Interviewer: What surface does the binder cover on this bacterial Mor transcription activator domain-containing protein?

Designer: A mostly helical face, with greasy and aromatic side chains bordered by charged ones. The binder's first and third helices lie against it. All structures and binding changes here come from prediction, not measurement.

Interviewer: The target sequence is: MSEYKLMKEIIDLSVSKVWDAAKLEWSLAQIYEADEPERCLCGHFPIIEICILQNNHNHNQATLGNCCVKKFIGLPSDKIFQAVKRVRKDNEKSLNAEAIIHAYRNGWINEWEYNFSIDTIRKIKLSVKQLQTRVKVNEKMLFNMRRGNQNG

The starting binder, our first parent, is: QSLDAHQLFFLLFFLIKALREGDNRAFREIYRIFREVARRNPNFPAERRLAERLLREVRRRERRERRRRQ

The predicted pose of the binder on its target:
């Protein structure tokens, strides 16, 4: 039931009328953890791990839960949420490549911070200054993953 | 975001996925496509640099696999 609803709603918002083409029109415009539960385009409630998708052709937007994005759209939102959960538990741990790319493309971190994060992604032992930099990048990620911090 | 930037973003994620799965053949097929799209779109040096780093890791894995089979 919810699968048909999601596919119909996405096709209705898309230029293409064929699911396999329509789902590829969409990119991950925002990803965040909601302060209050929200409803997925599929109708499921509550969702906390929120993906706002934007259509690249007509600029329509759709709100989906992370599970639906992973299962039906195939964007890497699940990997980004995994990284966020890991660094929330321990801010000295590395983000993953998906989260670092997302943060850079959204302007949350600059090119130097991006290159630092990629270059040190597998390093367990860092200098004091390097660890401070990692912690600051992780704090920027955690800050910007909250809904209130992305849109005023 | 242009459609070309969207394509590079997708290709990067597929490169990362192939690397995680240890699928070196898929990685190299996707990388060939990435290089062509990146060649036409020179304003994405950070993305190209990441893809090149991932390729170096694949090459290291392939060398280890060849030695192990001898």
């Amino acid at each position: 039931m919810s699968e048909y609803k999601l596919m119909k709603e996405i096709i209705d918002l898309s230029v293409s009328k064929v699911w396999d083409a329509a789902k590829l029109e969409w990119s991950l415009a925002q990803i965040y953890e909601a302060d209050e539960p929200e409803r997925c385009l599929c109708g499921h409630f509550p969702i906390i791990e929120i993906c706002i998708l934007q259509n690249n052709h007509n600029h329509n937007q759709a709100t989906l839960g992370n599970c639906c994005v992973k299962k039906f759209i195939g964007l890497p939102s699940d990997k980004i949420f995994q990284a966020v959960k890991r660094v929330r538990k321990d801010n000295e741990k590395s983000l993953n490549a998906e989260a670092i790319i997302h943060a850079y493309r959204n302007g949350w971190i600059n090119e130097w911070e991006y290159n630092f994060s990629i270059d040190t992604i597998r390093k367990i032992k860092l200098s004091v200054k390097q660890l401070q930099t990692r912690v600051k990048v992780n704090e920027k990620m955690l800050f910007n993953m909250r809904r209130g911090n992305q849109n005023g | 975001q242009s459609l070309d930037a969207h394509q590079l973003f997708f290709l990067l994620f597929f490169l990362i996925k192939a690397l995680r799965e240890g699928d070196n053949r898929a990685f190299r097929e996707i990388y060939r496509i990435f290089r062509e799209v990146a060649r036409r779109n020179p304003n994405f040096p950070a993305e190209r640099r990441l893809a090149e780093r991932l390729l170096r890791e694949v090459r290291r894995r392939e060398r280890r696999e060849r030695r192990r089979r001898q």

What about methionine in place of the binder's Phe9 and proline in place of Leu12?

Designer: Both original residues rest on the target's Ile101, and Phe9 also on its Arg105. The design is predicted to be deleterious, with no reliable placement on the target. Proline may disrupt the helix, though the methionine could contribute.

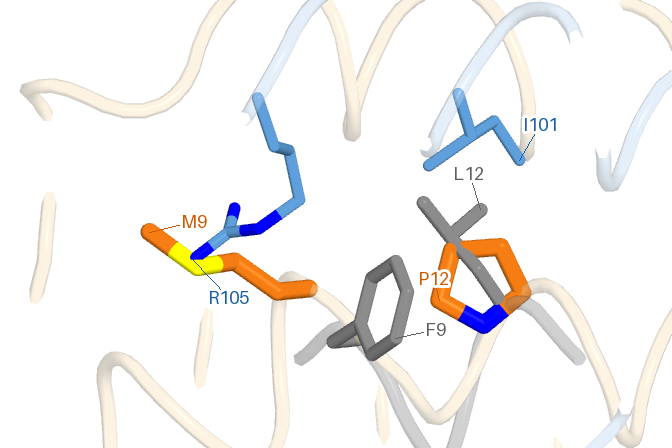
Methionine 9 and proline 12 overlaid on the parent's pose near target Ile101 and Arg105, with old side chains gray, new ones orange and target residues blue. These views use one predicted model apiece and draw its polar contacts as dashes; the text counts only contacts that most of the models share.

Interviewer: And isoleucine in place of Phe10, arginine in place of Phe13 and lysine in place of Arg53?

Designer: On the target, Phe10 touches Leu75, Phe13 covers Pro76, Glu98 and Ile101, and Arg53 hydrogen-bonds to Ile118's backbone and pairs with Asp119. This is a predicted loss, and the binding mode is uncertain. Removing two rings from a greasy patch may be responsible.

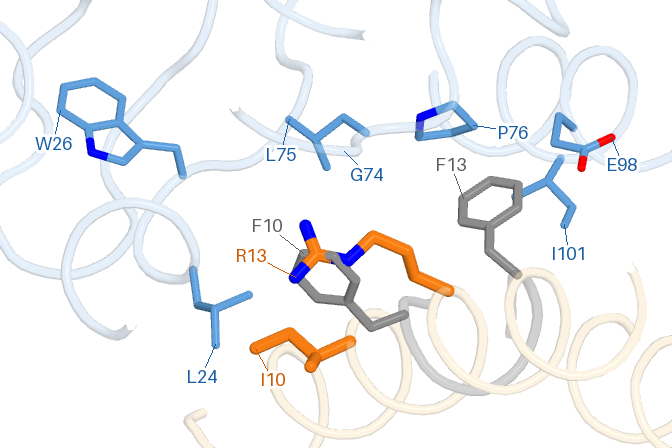
Isoleucine 10 and arginine 13 near target Leu75, Pro76 and Ile101.

Interviewer: Tyrosine in place of Phe13, with leucine in place of Ile16?

Designer: Phe13 has the contacts just described, and Ile16 meets the target's Ala97 and Glu98. The design is superior by the score and becomes the parent. The new residues keep the same partners, so a subtly better fit is only a guess.

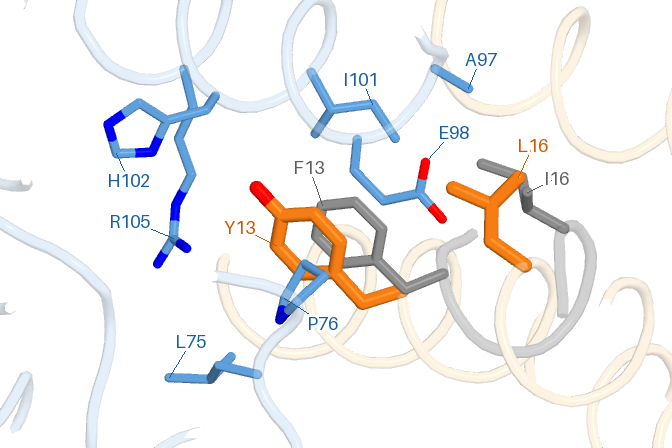
Tyrosine 13 and leucine 16 near target Pro76, Ala97, Glu98 and Ile101.

Interviewer: Alanine in place of His6 and aspartate in place of Leu50?

Designer: His6 hydrogen-bonds to the target's Asn56, Arg105 and Leu24 backbone, while Leu50 sits on its Ile101 and Ile118. The predicted loss is large, leaving no dependable pose. Alanine cannot make those bonds, and a charge against two isoleucines is probably costly.

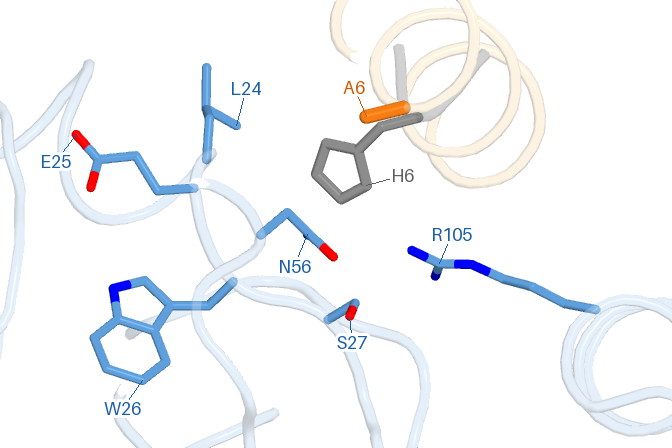
Alanine 6 overlaid on the parent's pose near target Leu24, Asn56 and Arg105.

Interviewer: How about glutamate in place of both Phe9 and Ala46, and tyrosine in place of Arg53?

Designer: Phe9 covers the target's Ile101 and Arg105, Ala46 nestles against its Tyr104 and Tyr114, and Arg53 leans on its Ile118. The design is far inferior by the score and cannot be placed with confidence. Two acids on largely nonpolar contacts are plausible culprits.

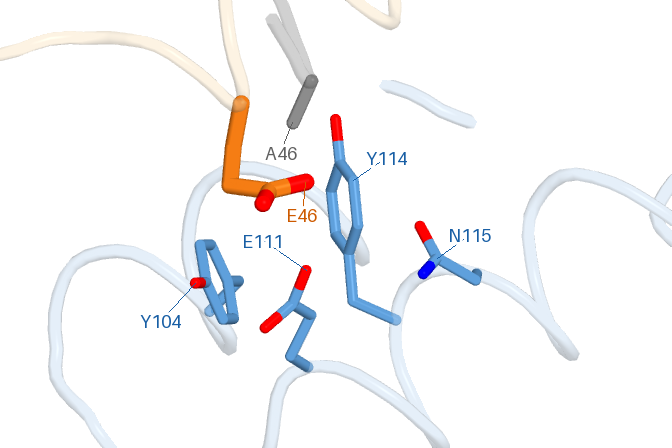
Glutamate 46 near target Tyr104, Glu111 and Tyr114.

Interviewer: Phenylalanine in place of Tyr13, isoleucine in place of Leu16 and arginine in place of Phe44?

Designer: The first two undo the parent's substitutions over the target's Pro76, Ala97, Glu98 and Ile101. Phe44, in a loop, has no lasting contact. The combination is predicted to be deleterious. Phe13 keeps its partners, Ile16 only grazes the surface and Arg44 stays unengaged, so looser packing at 16 may matter.

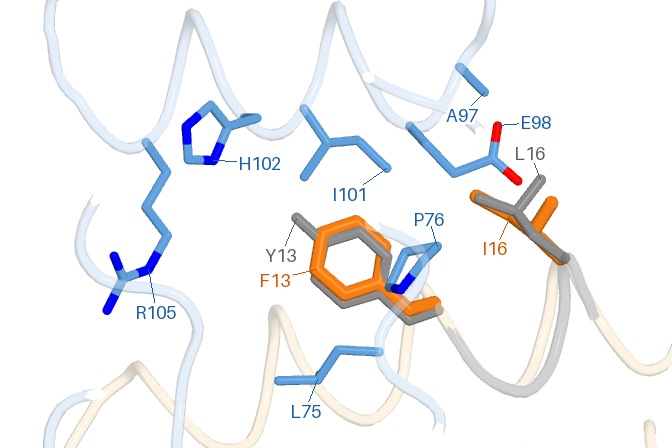
Phenylalanine 13 and isoleucine 16 near target Pro76, Ala97, Glu98 and Ile101.

Interviewer: Just glycine in place of Ala46?

Designer: Ala46's methyl touches the target's Tyr104 and Tyr114. Removing it brings a predicted loss. Glycine makes a backbone hydrogen bond to Tyr114, which apparently does not repay the missing packing.

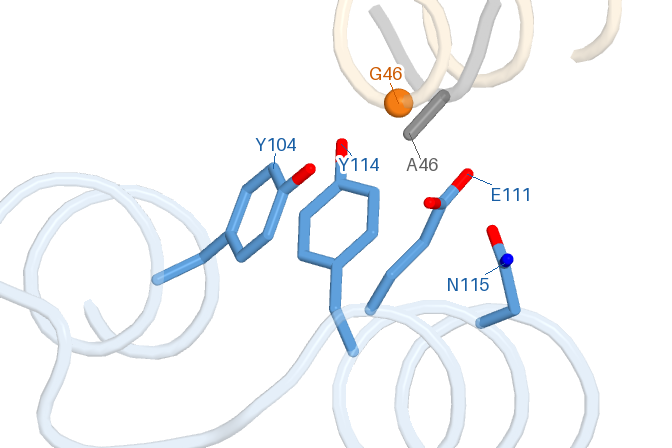
Glycine 46 near target Tyr104 and Tyr114.

Interviewer: Valine in place of Arg20, threonine in place of Ala46 and lysine in place of Arg53?

Designer: Arg20 forms a salt bridge with the target's Glu98, despite lying against its positive Lys79. Ala46 meets the two tyrosines, and Arg53 meets Ile118. The set is predicted to be strongly deleterious, with no trustworthy pose. Losing the bridge or crowding the tyrosines could explain it.

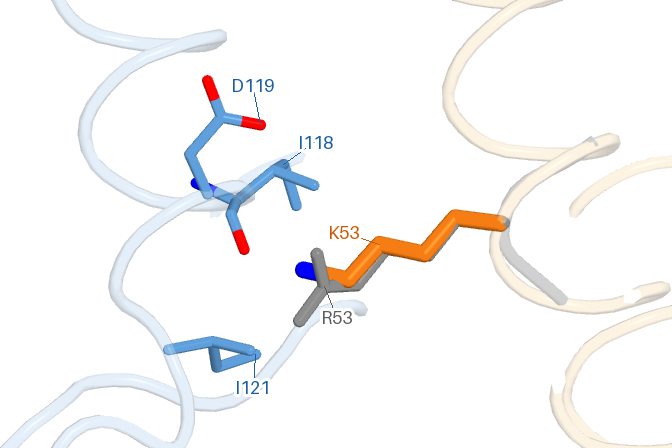
Lysine 53 overlaid on the parent's pose near target Ile118 and Asp119.

Interviewer: Histidine in place of Tyr13?

Designer: Tyr13 spans the target's Pro76, Glu98 and Ile101. This single substitution gives a large predicted loss, and the docking becomes uncertain. Since phenylalanine also sits well here, the site seems to favor a larger, greasier ring than histidine's.

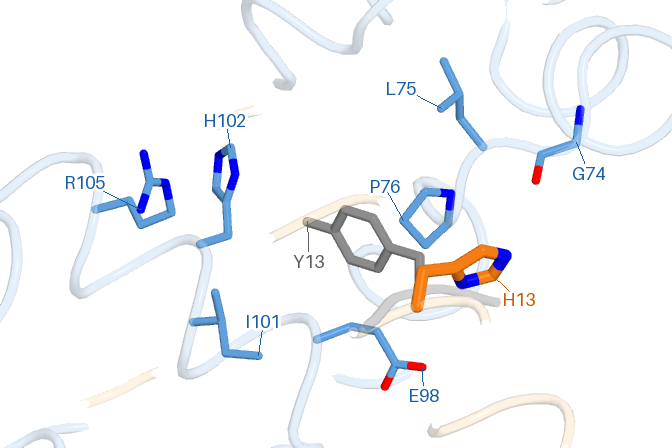
Histidine 13 near target Pro76, Glu98 and Ile101.

Interviewer: Tyrosine in place of Phe9, arginine in place of Ala46 and isoleucine in place of Glu47?

Designer: Phe9 lies on the target's Ile101 and Arg105. Ala46 contacts its Tyr104 and Tyr114, which Glu47 only brushes. By the score the design is far inferior, and no clear pose emerges. Arginine may be too bulky, but the effects cannot be separated.

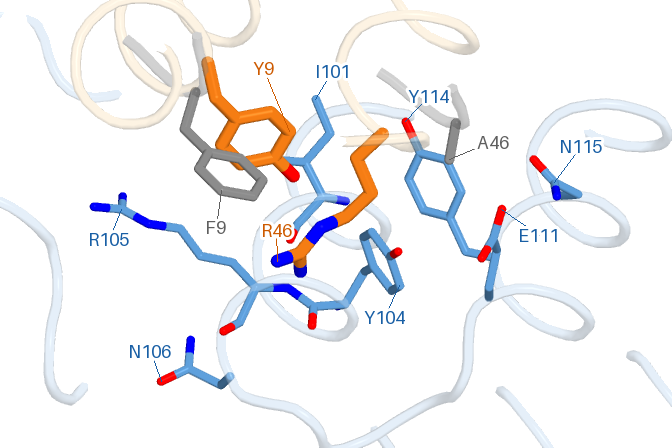
Tyrosine 9 and arginine 46 overlaid on the parent's pose near target Ile101, Tyr104 and Tyr114.

Interviewer: What does glutamate in place of Ala46 do alone?

Designer: It replaces the methyl against the target's tyrosines, and is predicted to be deleterious. Glutamate touches the target's Tyr114 and hydrogen-bonds to Asn115, but leaves Tyr104 and presses on Glu111. Repulsion between the acids probably outweighs the new bond.

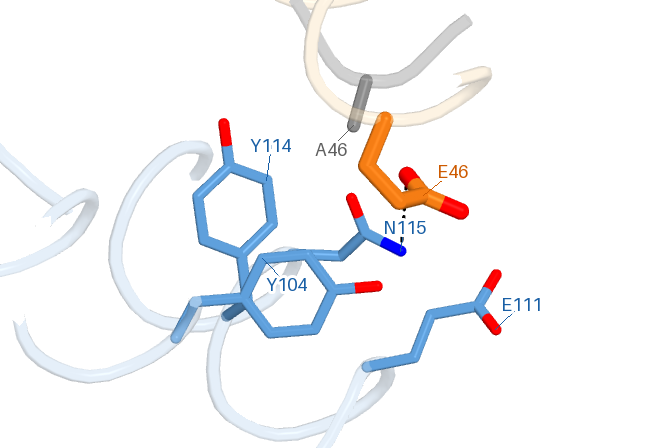
Glutamate 46 near target Glu111, Tyr114 and Asn115.

Interviewer: Valine in place of Arg20, with serine in place of Ala46?

Designer: Arg20 supplies the bridge to the target's Glu98, and Ala46 the tyrosine contact. The result is a large predicted loss without a reliable pose. Both designs with Val20 fare this way, suggesting the bridge matters, but both also alter position 46.

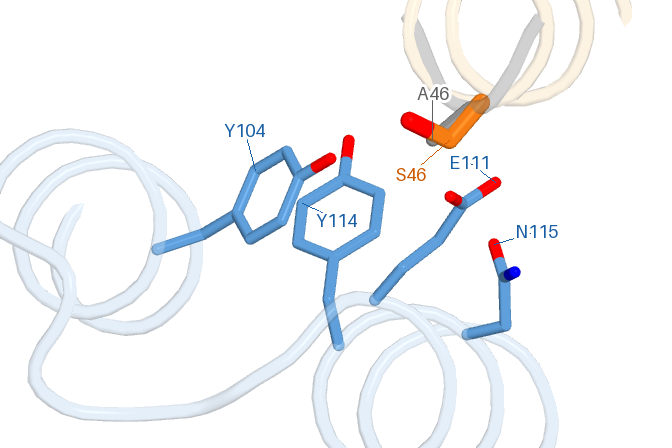
Serine 46 overlaid on the parent's pose near target Tyr104 and Tyr114.

Interviewer: Histidine in place of Phe9, alanine in place of Arg53 and arginine in place of Glu57?

Designer: Their target partners are Ile101 and Arg105 for Phe9, Ile118 for Arg53, and Arg122, through a salt bridge, for Glu57. The design is inferior by the score. His9 keeps its partners and adds Tyr104, but Ala53 loses touch and Arg57 faces Arg122, likely turning attraction into repulsion. The binder's Leu3 and His6 also each lose a contact.

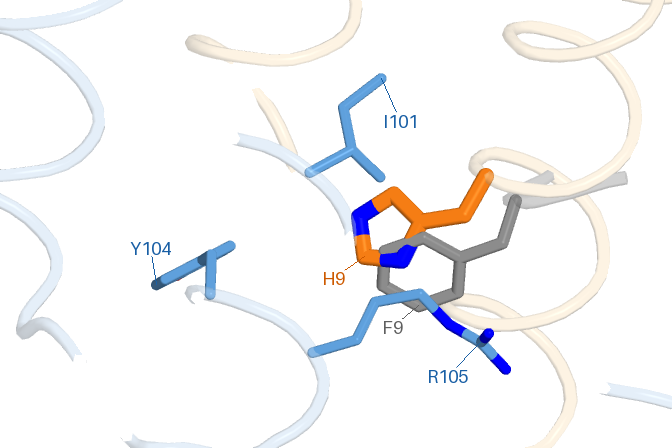
Histidine 9 near target Ile101, Tyr104 and Arg105.

Interviewer: Tyrosine in place of Phe44, glycine in place of Ala46 and leucine in place of Glu47?

Designer: Of these, only Ala46 sits firmly on the target's Tyr104 and Tyr114. The combination is predicted to be beneficial and becomes the parent. Tyr44 reaches Tyr104, Leu47 covers both tyrosines, and Gly46 hydrogen-bonds to Tyr114 through the backbone. The binder's Pro45 and Leu12 also settle on the target's Glu111 and Ile101, respectively. Glycine alone is a predicted loss, so its new neighbors probably more than replace the methyl's packing.

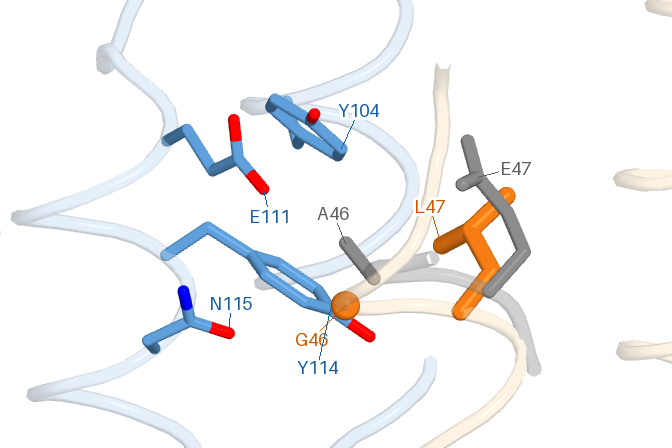
Glycine 46 and leucine 47 near target Tyr104 and Tyr114.

Interviewer: Leucine in place of Gln1?

Designer: Gln1 hydrogen-bonds to the side chain and backbone of the target's Arg105. The substitution is a predicted gain and is carried forward. Leucine lies against Arg105, and the binder's Tyr13 gains a hydrogen bond to the target's His102 backbone. Covering arginine's hydrocarbon stem may be worth more than exposed hydrogen bonds.

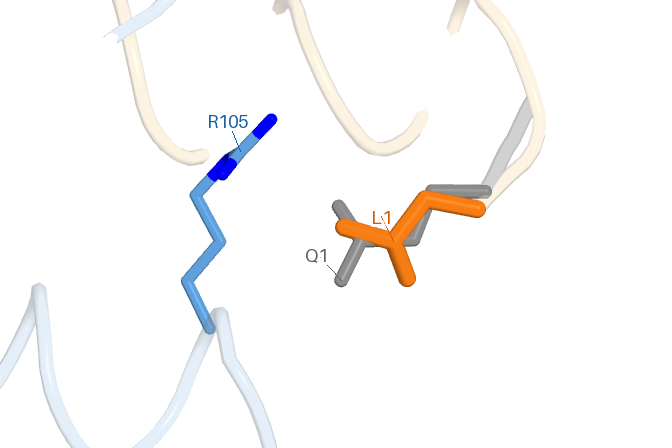
Leucine 1 near target Arg105.

Interviewer: Serine in place of His6 and glutamine in place of Arg61?

Designer: His6 now touches the target's Asn56 and hydrogen-bonds to its Arg105, while Arg61 has no lasting partner. The pair is predicted to be neutral, so the parent stays. Serine only skims Arg105 and Gln61 remains unengaged, suggesting that His6's contacts are dispensable in this parent.

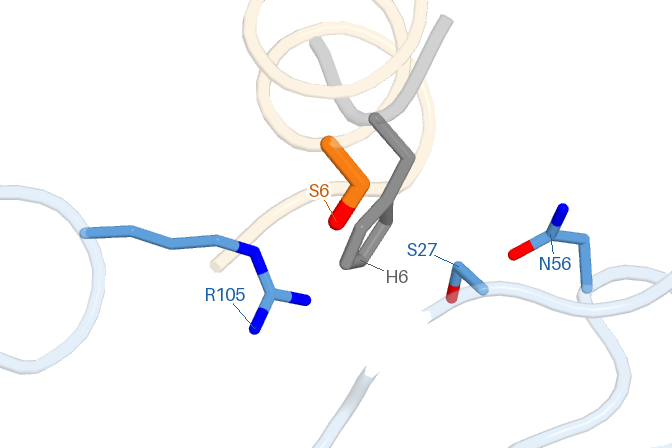
Serine 6 near target Asn56 and Arg105.

Interviewer: Serine in place of both Asp4 and Lys17, and isoleucine in place of Arg53?

Designer: Only Arg53 steadily engages the target, hydrogen-bonding to Ile118's backbone. The predicted loss is large, and the pose is uncertain. Isoleucine cannot make that bond, though the serines might also weaken the binder's first helix.

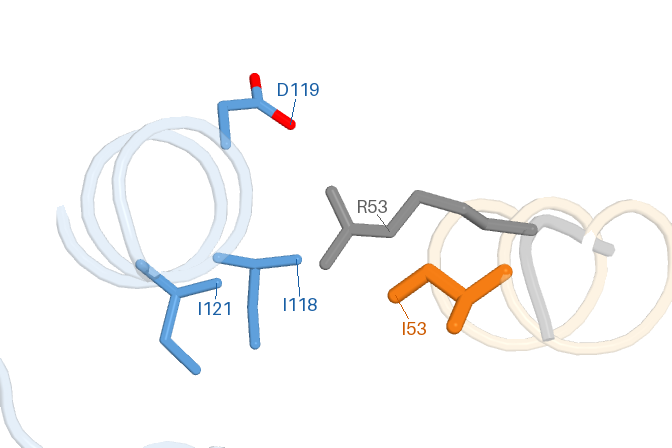
Isoleucine 53 overlaid on the parent's pose near target Ile118 and Asp119.

Interviewer: Which design is best overall?

Designer: The one carrying Leu1, Tyr13, Leu16, Tyr44, Gly46 and Leu47. It is far superior to the start by the score, with a confidently modelled interface.

Its sequence is: LSLDAHQLFFLLYFLLKALREGDNRAFREIYRIFREVARRNPNYPGLRRLAERLLREVRRRERRERRRRQ

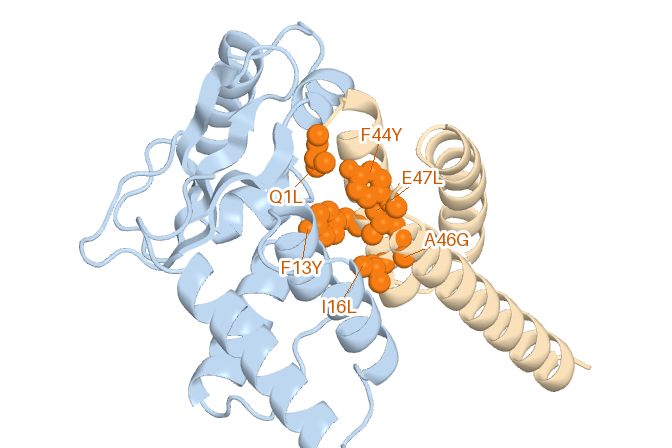
The final complex, with the target pale blue, the binder pale orange and side chains that differ from the start as orange spheres.

Interviewer: So what does this target want from a binder?

Designer: The predictions favor a greasy core around the target's Ile101, formed by binder Phe9, Leu12, Tyr13 and Leu50, with Phe10 over the target's Leu75 and Leu16 over its Ala97. The target's Tyr104 and Tyr114 suit alanine at binder position 46, or glycine accompanied by Tyr44 and Leu47. Leucine at position 1 suits its Arg105.

At the rim, they favor keeping binder Arg20 for the target's Glu98, Arg49 for its Asn115 and Asp119, and Arg53 for its Ile118 backbone. That evidence is weaker, because none of the three is changed alone.

They disfavor histidine at 13 and glutamate at 46 and, less certainly, charges in the core, proline within the first helix and a positive residue facing the target's Arg122.